# Engineering an antibody Fv against a helix and strand of a GNAT family protein

The site on this GNAT family protein from *Paenibacillus* posed a problem of mixed chemistry. A helix and a neighbouring strand placed acidic, basic and aliphatic side chains close together, so a binder had to cover nonpolar surface without leaving buried polar groups unpaired. All structures and binding outcomes described here were computed, and none came from an assay.

Target sequence: MIQAKGRGYGTTTLKLLVHWAFNHKDTHRLWLDVKDYNVRAQHIYEAPGFKLEGTLRDCIRTEGGFESMTIMSMLREEYKGNDSM

Starting Fv: VH: EVQLQESGPSLVKPSQTLSLTCSVTGDSVSNRSWSWIRKFPGNKLEYMGYIYSAGSSKYHPSLKSRISITRDTSKNQYYLQLNSVTTEDTATYYCASRFLDVWGAGTTVTVSS VL: DIVLTQSPATLSVTPGDSVSLSCRASQSISDNLHWYQQKSHESPRLLIKYASERASGIPSRFSGSGSGTDFTLSINSVETEDFGMYFCQQLYTNGFTFGGGTKLEIK

Computed backbone of the complex, before any changes:
């Protein structure tokens, strides 16, 4: 299992990371977290095949209250190799 | 390419449950998040809610007590149920991808006695 | 709730005119705004993503601009096929909302 920690990946970089993870590692699950309000990042991550799994409720305290994280993941059997690249 | 098509009744009586089906082709229903939107007479659009690719759902707060969005991966379909309808639920209902990149053709539902 | 206010409600023009449609948000949404066209008896069609990015297959006469609270959809040299409804939609947070629409009609 590999975590792609929320680094604001662009589409091209994300595709390379996914390709590397599933073709050059014995990886079953690749996952990342993203702020639940960051709809744009979630949209970008869904395109290459990350699935929305759920939300970690109020897991981050902020000055204005709390924020939640959305978990997205891809399993090896869902990876579309050459079709995705 | 992904295509979406709504199906269900065009007329529902008040207090009944409105049930609609969205048939998905060109992608698996489990591969992304899917939504229901409705357009009222007068051209007002409302985003009703969505179902995650992993199967759980999120709803508009005003509908939360009476809406359900579910899916059947074996049929490649997802569904809308809206309980206890009134004439104010008369609208054209659309299925769409969560981020509204792809829309179905829409189906008009009238709630009337 | 993020309210989107579109103006004008109706815009009557002659083919060949250039027009601008306004969408204003009740709070800053950065560039998280989409524009849709809907003709009679059709589903909405995505025109502009994220304030300024034309969707695939959309003619270059359509353009979008703005950020924060004030957004504009511009149509250079309106064609007869462009008449219909135009909606803005925010996707800044999970509570997506739409503007009330602008009807573009022939003068």
């Amino acid at each position: 299992m590999i975590q792609a920690k929320g680094r604001g990946y662009g589409t091209t970089t994300l595709k390379l990371l996914v390709h590397w993870a599933f073709n050059h590692k014995d990886t079953h699950r690749l996952w990342l977290d993203v702020k639940d309000y960051n709809v744009r990042a979630q949209h970008i991550y869904e395109a290459p095949g990350f699935k929305l799994e759920g939300t970690l409720r109020d897991c981050i305290r902020t000055e204005g209250g709390f924020e939640s994280m959305t978990i997205m993941s891809m399993l090896r059997e869902e990876y579309k190799g050459n079709d995705s690249m | 390419e992904v295509q979406l098509q709504e199906s269900g009744p065009s007329l529902v009586k008040p207090s009944q449950t409105l049930s609609l089906t969205c048939s998905v082709t060109g992608d698996s229903v489990s591969n992304r998040s899917w939504s229901w939107i409705r357009k009222f007479p007068g051209n007002k659009l409302e985003y009703m809610g969505y179902i995650y690719s992993a199967g759980s759902s999120k709803y508009h707060p005003s509908l939360k007590s009476r809406i359900s969005i579910t899916r059947d991966t074996s049929k490649n379909q997802y569904y809308l149920q809206l309980n206890s309808v009134t004439t104010e639920d008369t609208a054209t209902y659309y299925c769409a991808s969560r981020f509204l990149d792809v829309w179905g053709a829409g189906t008009t539902v009238t709630v009337s006695s | 709730d993020i309210v989107l206010t579109q103006s004008p409600a109706t815009l009557s023009v002659t083919p060949g005119d250039s027009v601008s449609l306004s969408c204003r948000a009740s709070q800053s949404i950065s560039d998280n705004l989409h524009w849709y066209q809907q003709k009679s008896h059709e589903s909405p069609r995505l025109l502009i993503k994220y304030a300024s990015e034309r969707a695939s297959g959309i003619p270059s006469r359509f353009s979008g601009s703005g950020s924060g609270t004030d957004f504009t959809l511009s149509i250079n040299s309106v064609e007869t096929e462009d008449f219909g409804m135009y909606f803005c939609q925010q996707l800044y947070t999970n509570g997506f909302t739409f503007g009330g629409g602008t009807k573009l009609e022939i003068k």

Numbering is sequential along each chain rather than following an antibody scheme. Binder residues are marked VH or VL, and unmarked residues belong to the target. Initially, CDR-H2 lay against the strand from K51 to T55, while CDR-H1, CDR-H3 and the VL loops met the helical residues V39, R40, Q42, H43 and E46. Each variant was made from, and compared with, the best design so far, termed the reference.

## 1. VH Y52A and VH F99Y

The variant combining VH Y52A and F99Y was predicted to bind on par with the reference. In CDR-H2, VH A52 still touched L52 but gave up the tyrosine's packing on G54 and hydrogen bond to T55. In CDR-H3, VH Y99 covered V39, Q42 and H43 as phenylalanine had. A new bond from VH S56 to the E53 backbone may have offset the losses.

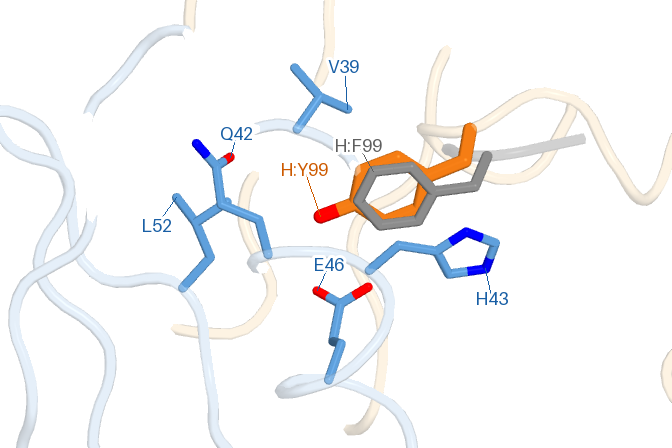
VH F99Y beside V39, Q42, H43, E46 and L52, with the old side chain gray, the new one orange and target residues blue. Each close-up shows one of several predicted models, with close polar atoms joined by dashes; the discussion ignores those that don't recur across predictions.

## 2. VL N32E

For VL N32E, predicted binding was essentially unchanged. This CDR-L1 asparagine had only grazed R40, whereas glutamate rested against it. The charges were complementary, but no salt bridge appeared.

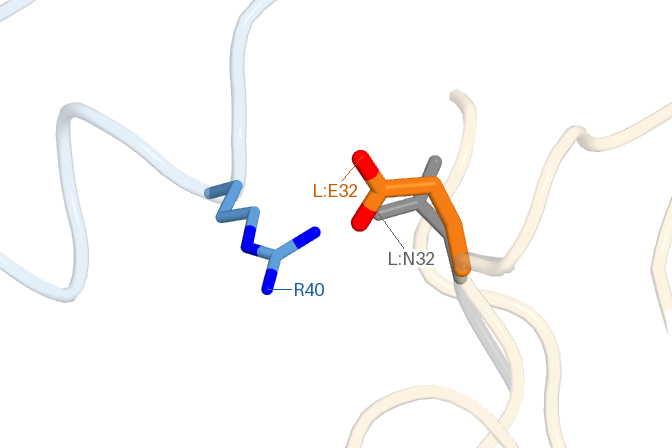
VL N32E beside R40.

## 3. VH N31D

With VH N31D in place, predicted binding stayed level. The CDR-H1 asparagine had brushed E46 and K51, and aspartate brushed only K51. The position was probably too peripheral for its charge to matter.

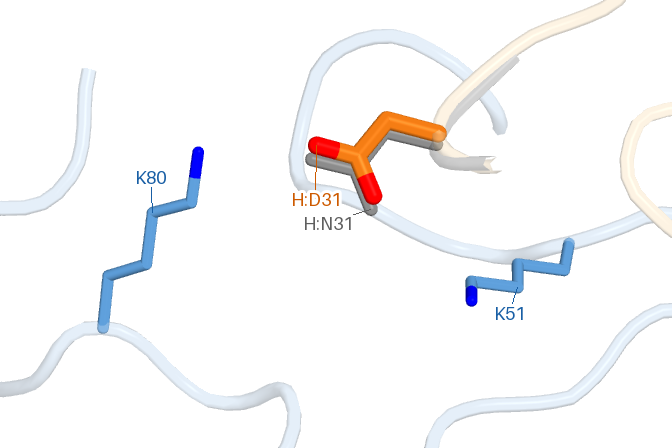
VH N31D with K51 and K80.

## 4. VH Y52A, VH F99Y and VL Y92R

When VH Y52A and F99Y were joined by VL Y92R, predicted binding improved. In CDR-L3, the tyrosine had scarcely reached Y37 and V39, while arginine lay against Y37, an aromatic partner suited to its flat, cationic group. VH Y99 and VH S53 now hydrogen-bonded to E46, although VH D101 lost its bond to H43.

Since the VH pair had been neutral in variant 1, VL Y92R made the difference in this background, though it was never tested alone. All three mutations entered the reference.

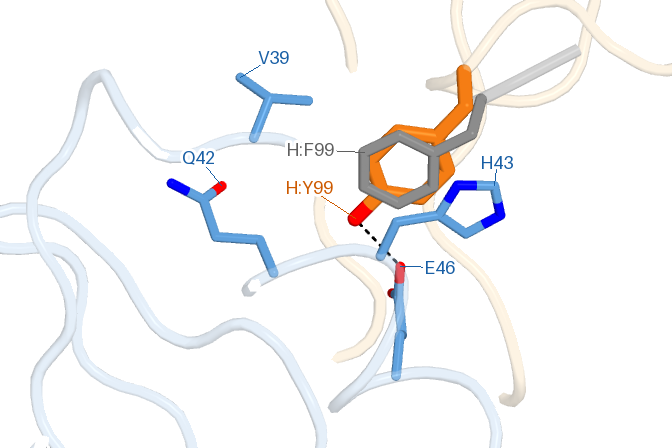
VH F99Y with V39, Q42, H43 and E46.

## 5. VH S53N

VH S53N left the binder neither more nor less potent in the prediction. Asparagine kept the CDR-H2 serine's bond to the L52 backbone and added one to the F50 backbone, but only packed against E46 instead of bonding to it. Meanwhile VH A54 lost its hold on L52 and E53, and VH S30 its bond to K51. Gains and losses apparently cancelled, and the mutation was not retained.

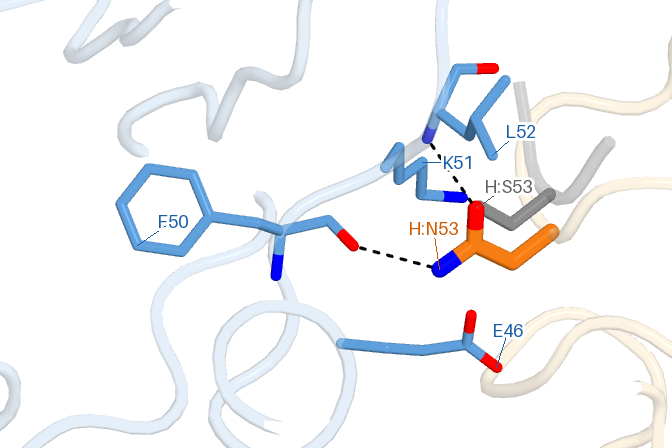
VH S53N among E46, F50, K51 and L52.

## 6. VH A54G and VH S56P

The variant carrying VH A54G and S56P was predicted to bind more strongly than the reference. Glycine preserved the main-chain hydrogen bond to L52 while giving up alanine's contact with E53. Proline packed against E53, where serine had bonded to the backbone. A flexible glycine near a rigid proline may have fitted CDR-H2 better to the strand, although their contributions were not separated. Both were carried forward.

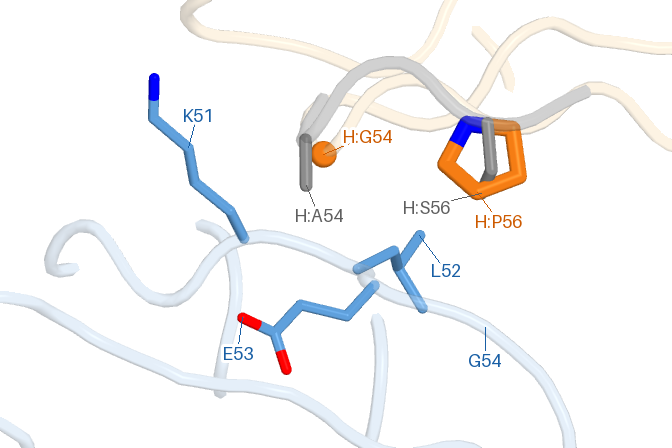
VH A54G and S56P alongside target K51, L52, E53 and G54.

## 7. VH S53L and VL R92L

For VH S53L with VL R92L, predicted binding was greatly weakened. VH L53 still touched K51, but its side chain could not reproduce serine's hydrogen bonds to E46 and the L52 backbone. VL L92 made only glancing contact with Y37 and V39. The salt bridge from VL E53 to R40 and the backbone bond from VH S33 to E46 also disappeared. Either leucine, or both, could have been responsible.

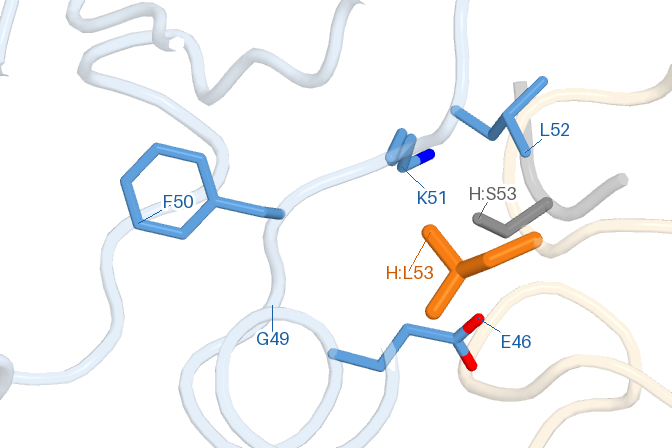
VH S53L with E46, G49, F50, K51 and L52.

## 8. VH Y99K

With VH Y99K in place, predicted binding fell sharply, and the complex could not be modelled reliably. Tyrosine had covered V39 and H43 while hydrogen-bonding to E46 and the H43 backbone. Lysine might have paired with E46, but a flexible, charged chain was presumably a poor substitute for the ring that both phenylalanine and tyrosine supplied.

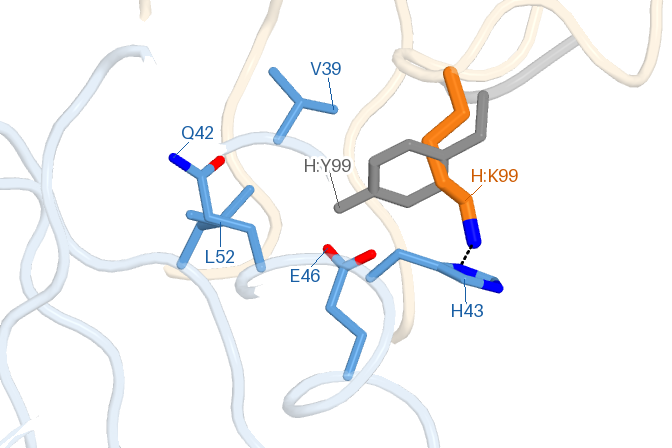
VH Y99K with V39, Q42, H43, E46 and L52.

## 9. VH S33T, VL N32D and VL Y50F

When VH S33T, VL N32D and VL Y50F were combined, predicted binding worsened. VH T33 kept its side-chain bond to E46 but lost the backbone one, and VH S53 also released E46. In CDR-L2, VL F50 still packed on R40 but lacked the hydroxyl that had bonded to H43. VL D32 skimmed Y37 instead of R40. Polar contact with the helix had thinned, but no single mutation could be blamed.

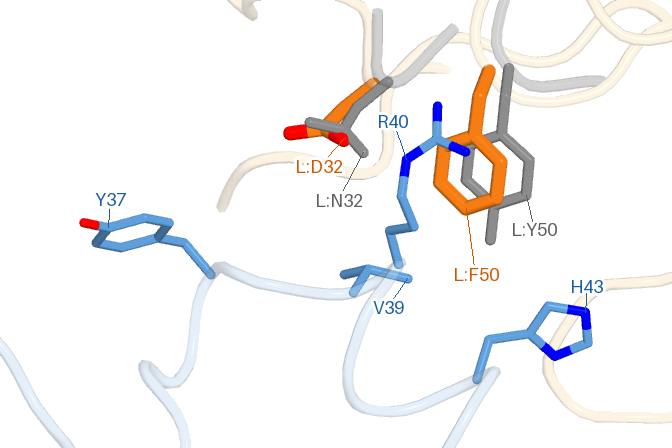
VL Y50F and N32D with Y37, V39, R40 and H43.

## 10. VH S33K

VH S33K rendered the binder far less potent in the prediction, and no dependable binding geometry emerged. This CDR-H1 serine had held E46 through both backbone and side chain. Such a close approach probably left no room for lysine, despite its complementary charge.

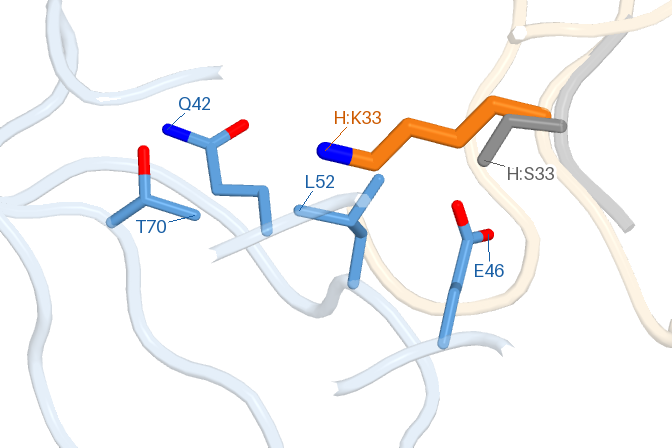
VH S33K laid onto the reference pose, with Q42, E46, L52 and T70.

## 11. VH Y99S, VL Y50F and VL L91K

The variant with VH Y99S, VL Y50F and VL L91K was predicted to bind far more weakly than the reference. Its placement was too uncertain to assign contacts. The mutations removed the ring covering V39 and H43, deleted a hydroxyl bonded to H43, and put a charge where CDR-L3 leucine had touched V39. Poorer burial of V39 was a plausible cause, though not an isolated one.

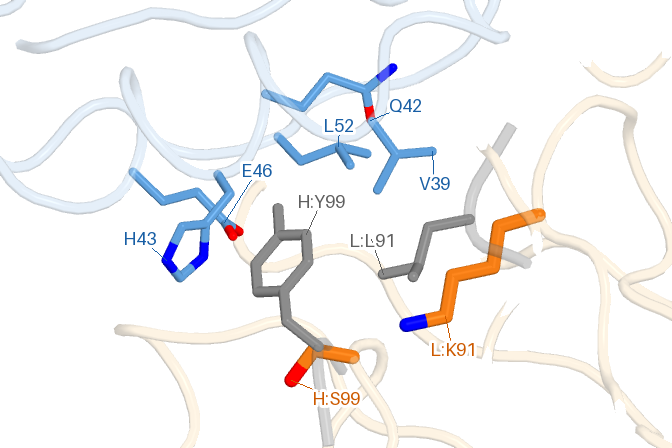
VH Y99S and VL L91K with V39, Q42, H43, E46 and L52.

## 12. VH G54L

For VH G54L, predicted binding was weakened. Leucine spread over K51, L52 and E53, but glycine's main-chain bond to L52 was lost, as were the side-chain bonds from VH S33 and VH S53 to E46. New contacts elsewhere, including a bond from VH D101 to H43, did not compensate. The added bulk appeared to shift the binder on the site.

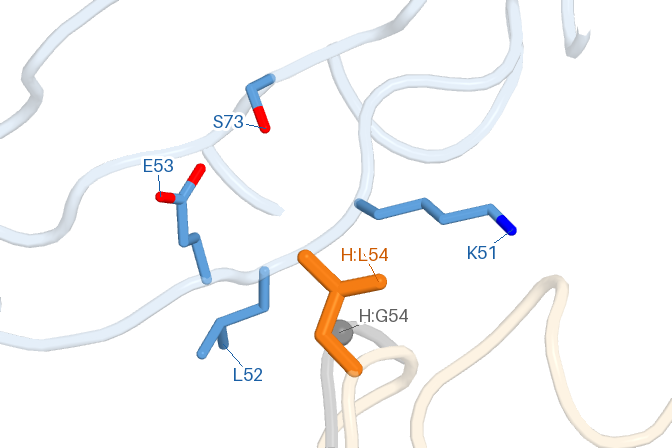
VH G54L with K51, L52, E53 and S73.

## 13. VH G54Y and VL T93K

With VH G54Y and VL T93K in place, predicted binding fell. VL position 93 made no lasting target contact in either form. VH Y54 kept the main-chain bond to L52, packed against K51 and E53, and hydrogen-bonded to E78. However, VH S33 and VH S53 again lost their side-chain bonds to E46, and the latter also released L52. The resemblance to variant 12 suggested that bulk at VH position 54 disturbed its neighbours.

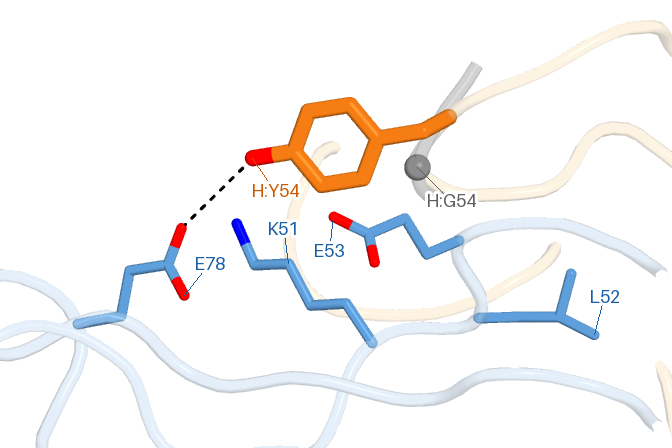
VH G54Y with K51, L52, E53 and E78.

## 14. VH S53N

When VH S53N was introduced into the current reference, predicted binding improved. As in variant 5, asparagine traded the bond to E46 for packing and bonded to the backbones of F50 and L52, a role suited to an amide that both donates and accepts hydrogen bonds. This time no neighbouring contacts were lost. The backgrounds differed only by VH A54G and S56P, which evidently let the loop accommodate it. The mutation was carried forward.

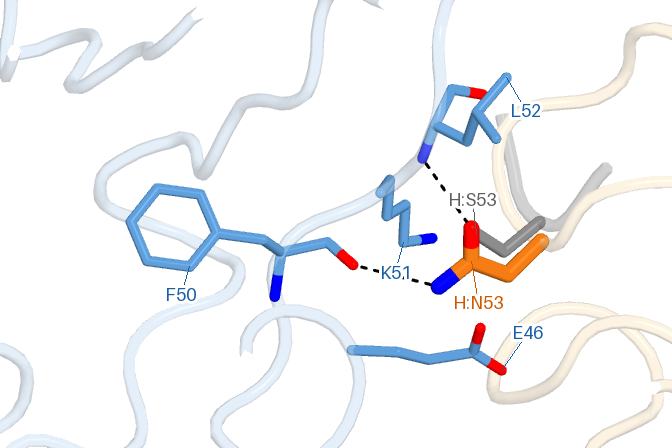
VH S53N among E46, F50, K51 and L52.

## 15. VH G55D, VH R98Q and VL Y50R

Together, VH G55D, VH R98Q and VL Y50R rendered the binder far less potent in the prediction, leaving its orientation unresolved. Previously, VH G55 had lain just within reach of L52, VH R98 had bonded to Q42, and VL Y50 had engaged R40 and H43. Arginine facing R40 could have been repulsive, but the added carboxylate or the shortened CDR-H3 side chain might equally have contributed.

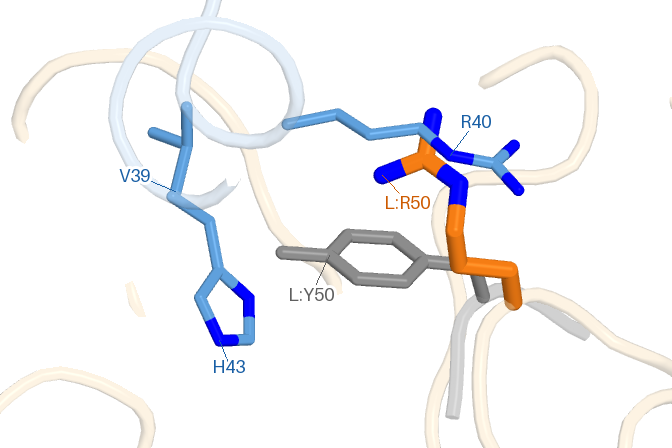
VL Y50R laid onto the reference pose, with V39, R40 and H43.

## 16. VL S30K, VL N32E and VL N94H

The variant with VL S30K, N32E and N94H was predicted to bind on par with the reference. Neither new CDR-L1 residue engaged the target consistently. In CDR-L3, VL H94 packed against and bonded to D36, which asparagine had only grazed, and VH R98 gained a salt bridge to E46. Losing the VH S33 backbone bond to E46 and the VL Y50 bond to H43 may have balanced these gains.

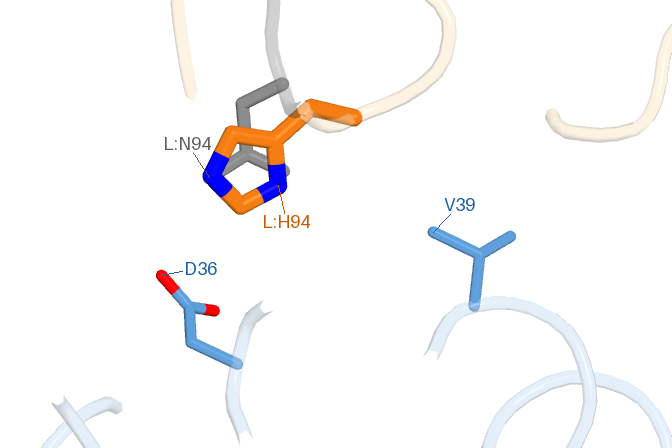
VL N94H with D36 and V39.

## 17. VL N94H

For VL N94H alone, predicted binding was essentially unchanged. Histidine rested on D36 without a hydrogen bond. Closer contact with this loop residue seemed to add little, and the reference stood.

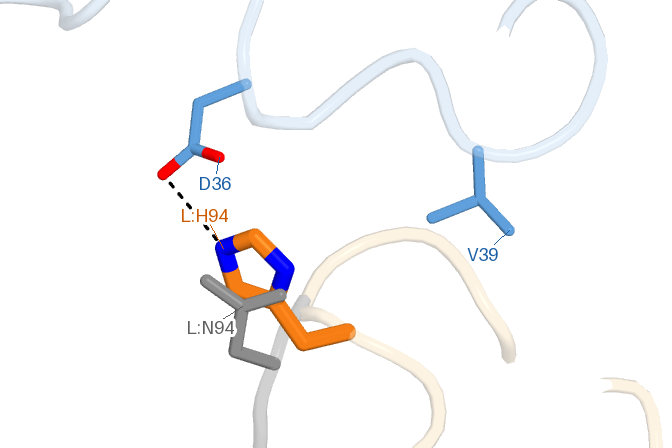
VL N94H with D36 and V39.

## The final design and the requirements of the site

The best design was variant 14, carrying VH Y52A, S53N, A54G, S56P and F99Y with VL Y92R. It was predicted to bind far better than the starting Fv, with moderate confidence in the modelled interface.

Final Fv: VH: EVQLQESGPSLVKPSQTLSLTCSVTGDSVSNRSWSWIRKFPGNKLEYMGYIANGGPSKYHPSLKSRISITRDTSKNQYYLQLNSVTTEDTATYYCASRYLDVWGAGTTVTVSS VL: DIVLTQSPATLSVTPGDSVSLSCRASQSISDNLHWYQQKSHESPRLLIKYASERASGIPSRFSGSGSGTDFTLSINSVETEDFGMYFCQQLRTNGFTFGGGTKLEIK

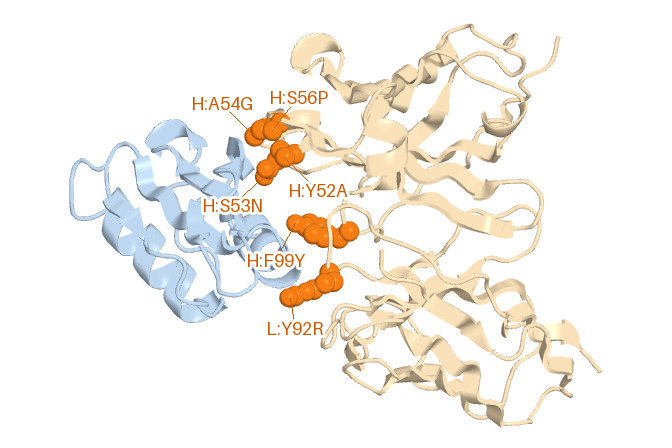
The final complex, with the target pale blue, the binder pale orange and side chains that differ from the start as orange spheres.

At the helix, the predictions favored an aromatic ring at VH 99 over V39 and H43, and a small hydroxyl side chain at VH 33 against E46. VL L91 and F96 supplied nonpolar cover for V39, VL Y50 engaged R40 and H43, and VH R98 bonded to Q42. VL D31 and E53 paired with R40, while arginine suited VL 92 beside Y37.

At the strand, the predictions favored a compact CDR-H2 that bonded to the target backbone, with asparagine at VH 53 supported by glycine at VH 54 and proline at VH 56. They disfavored bulk at VH 54 and lysine at VH 33 or VH 99, even with an acidic partner nearby. Peripheral changes at VH 31, VL 32 and VL 94 brought no predicted gain.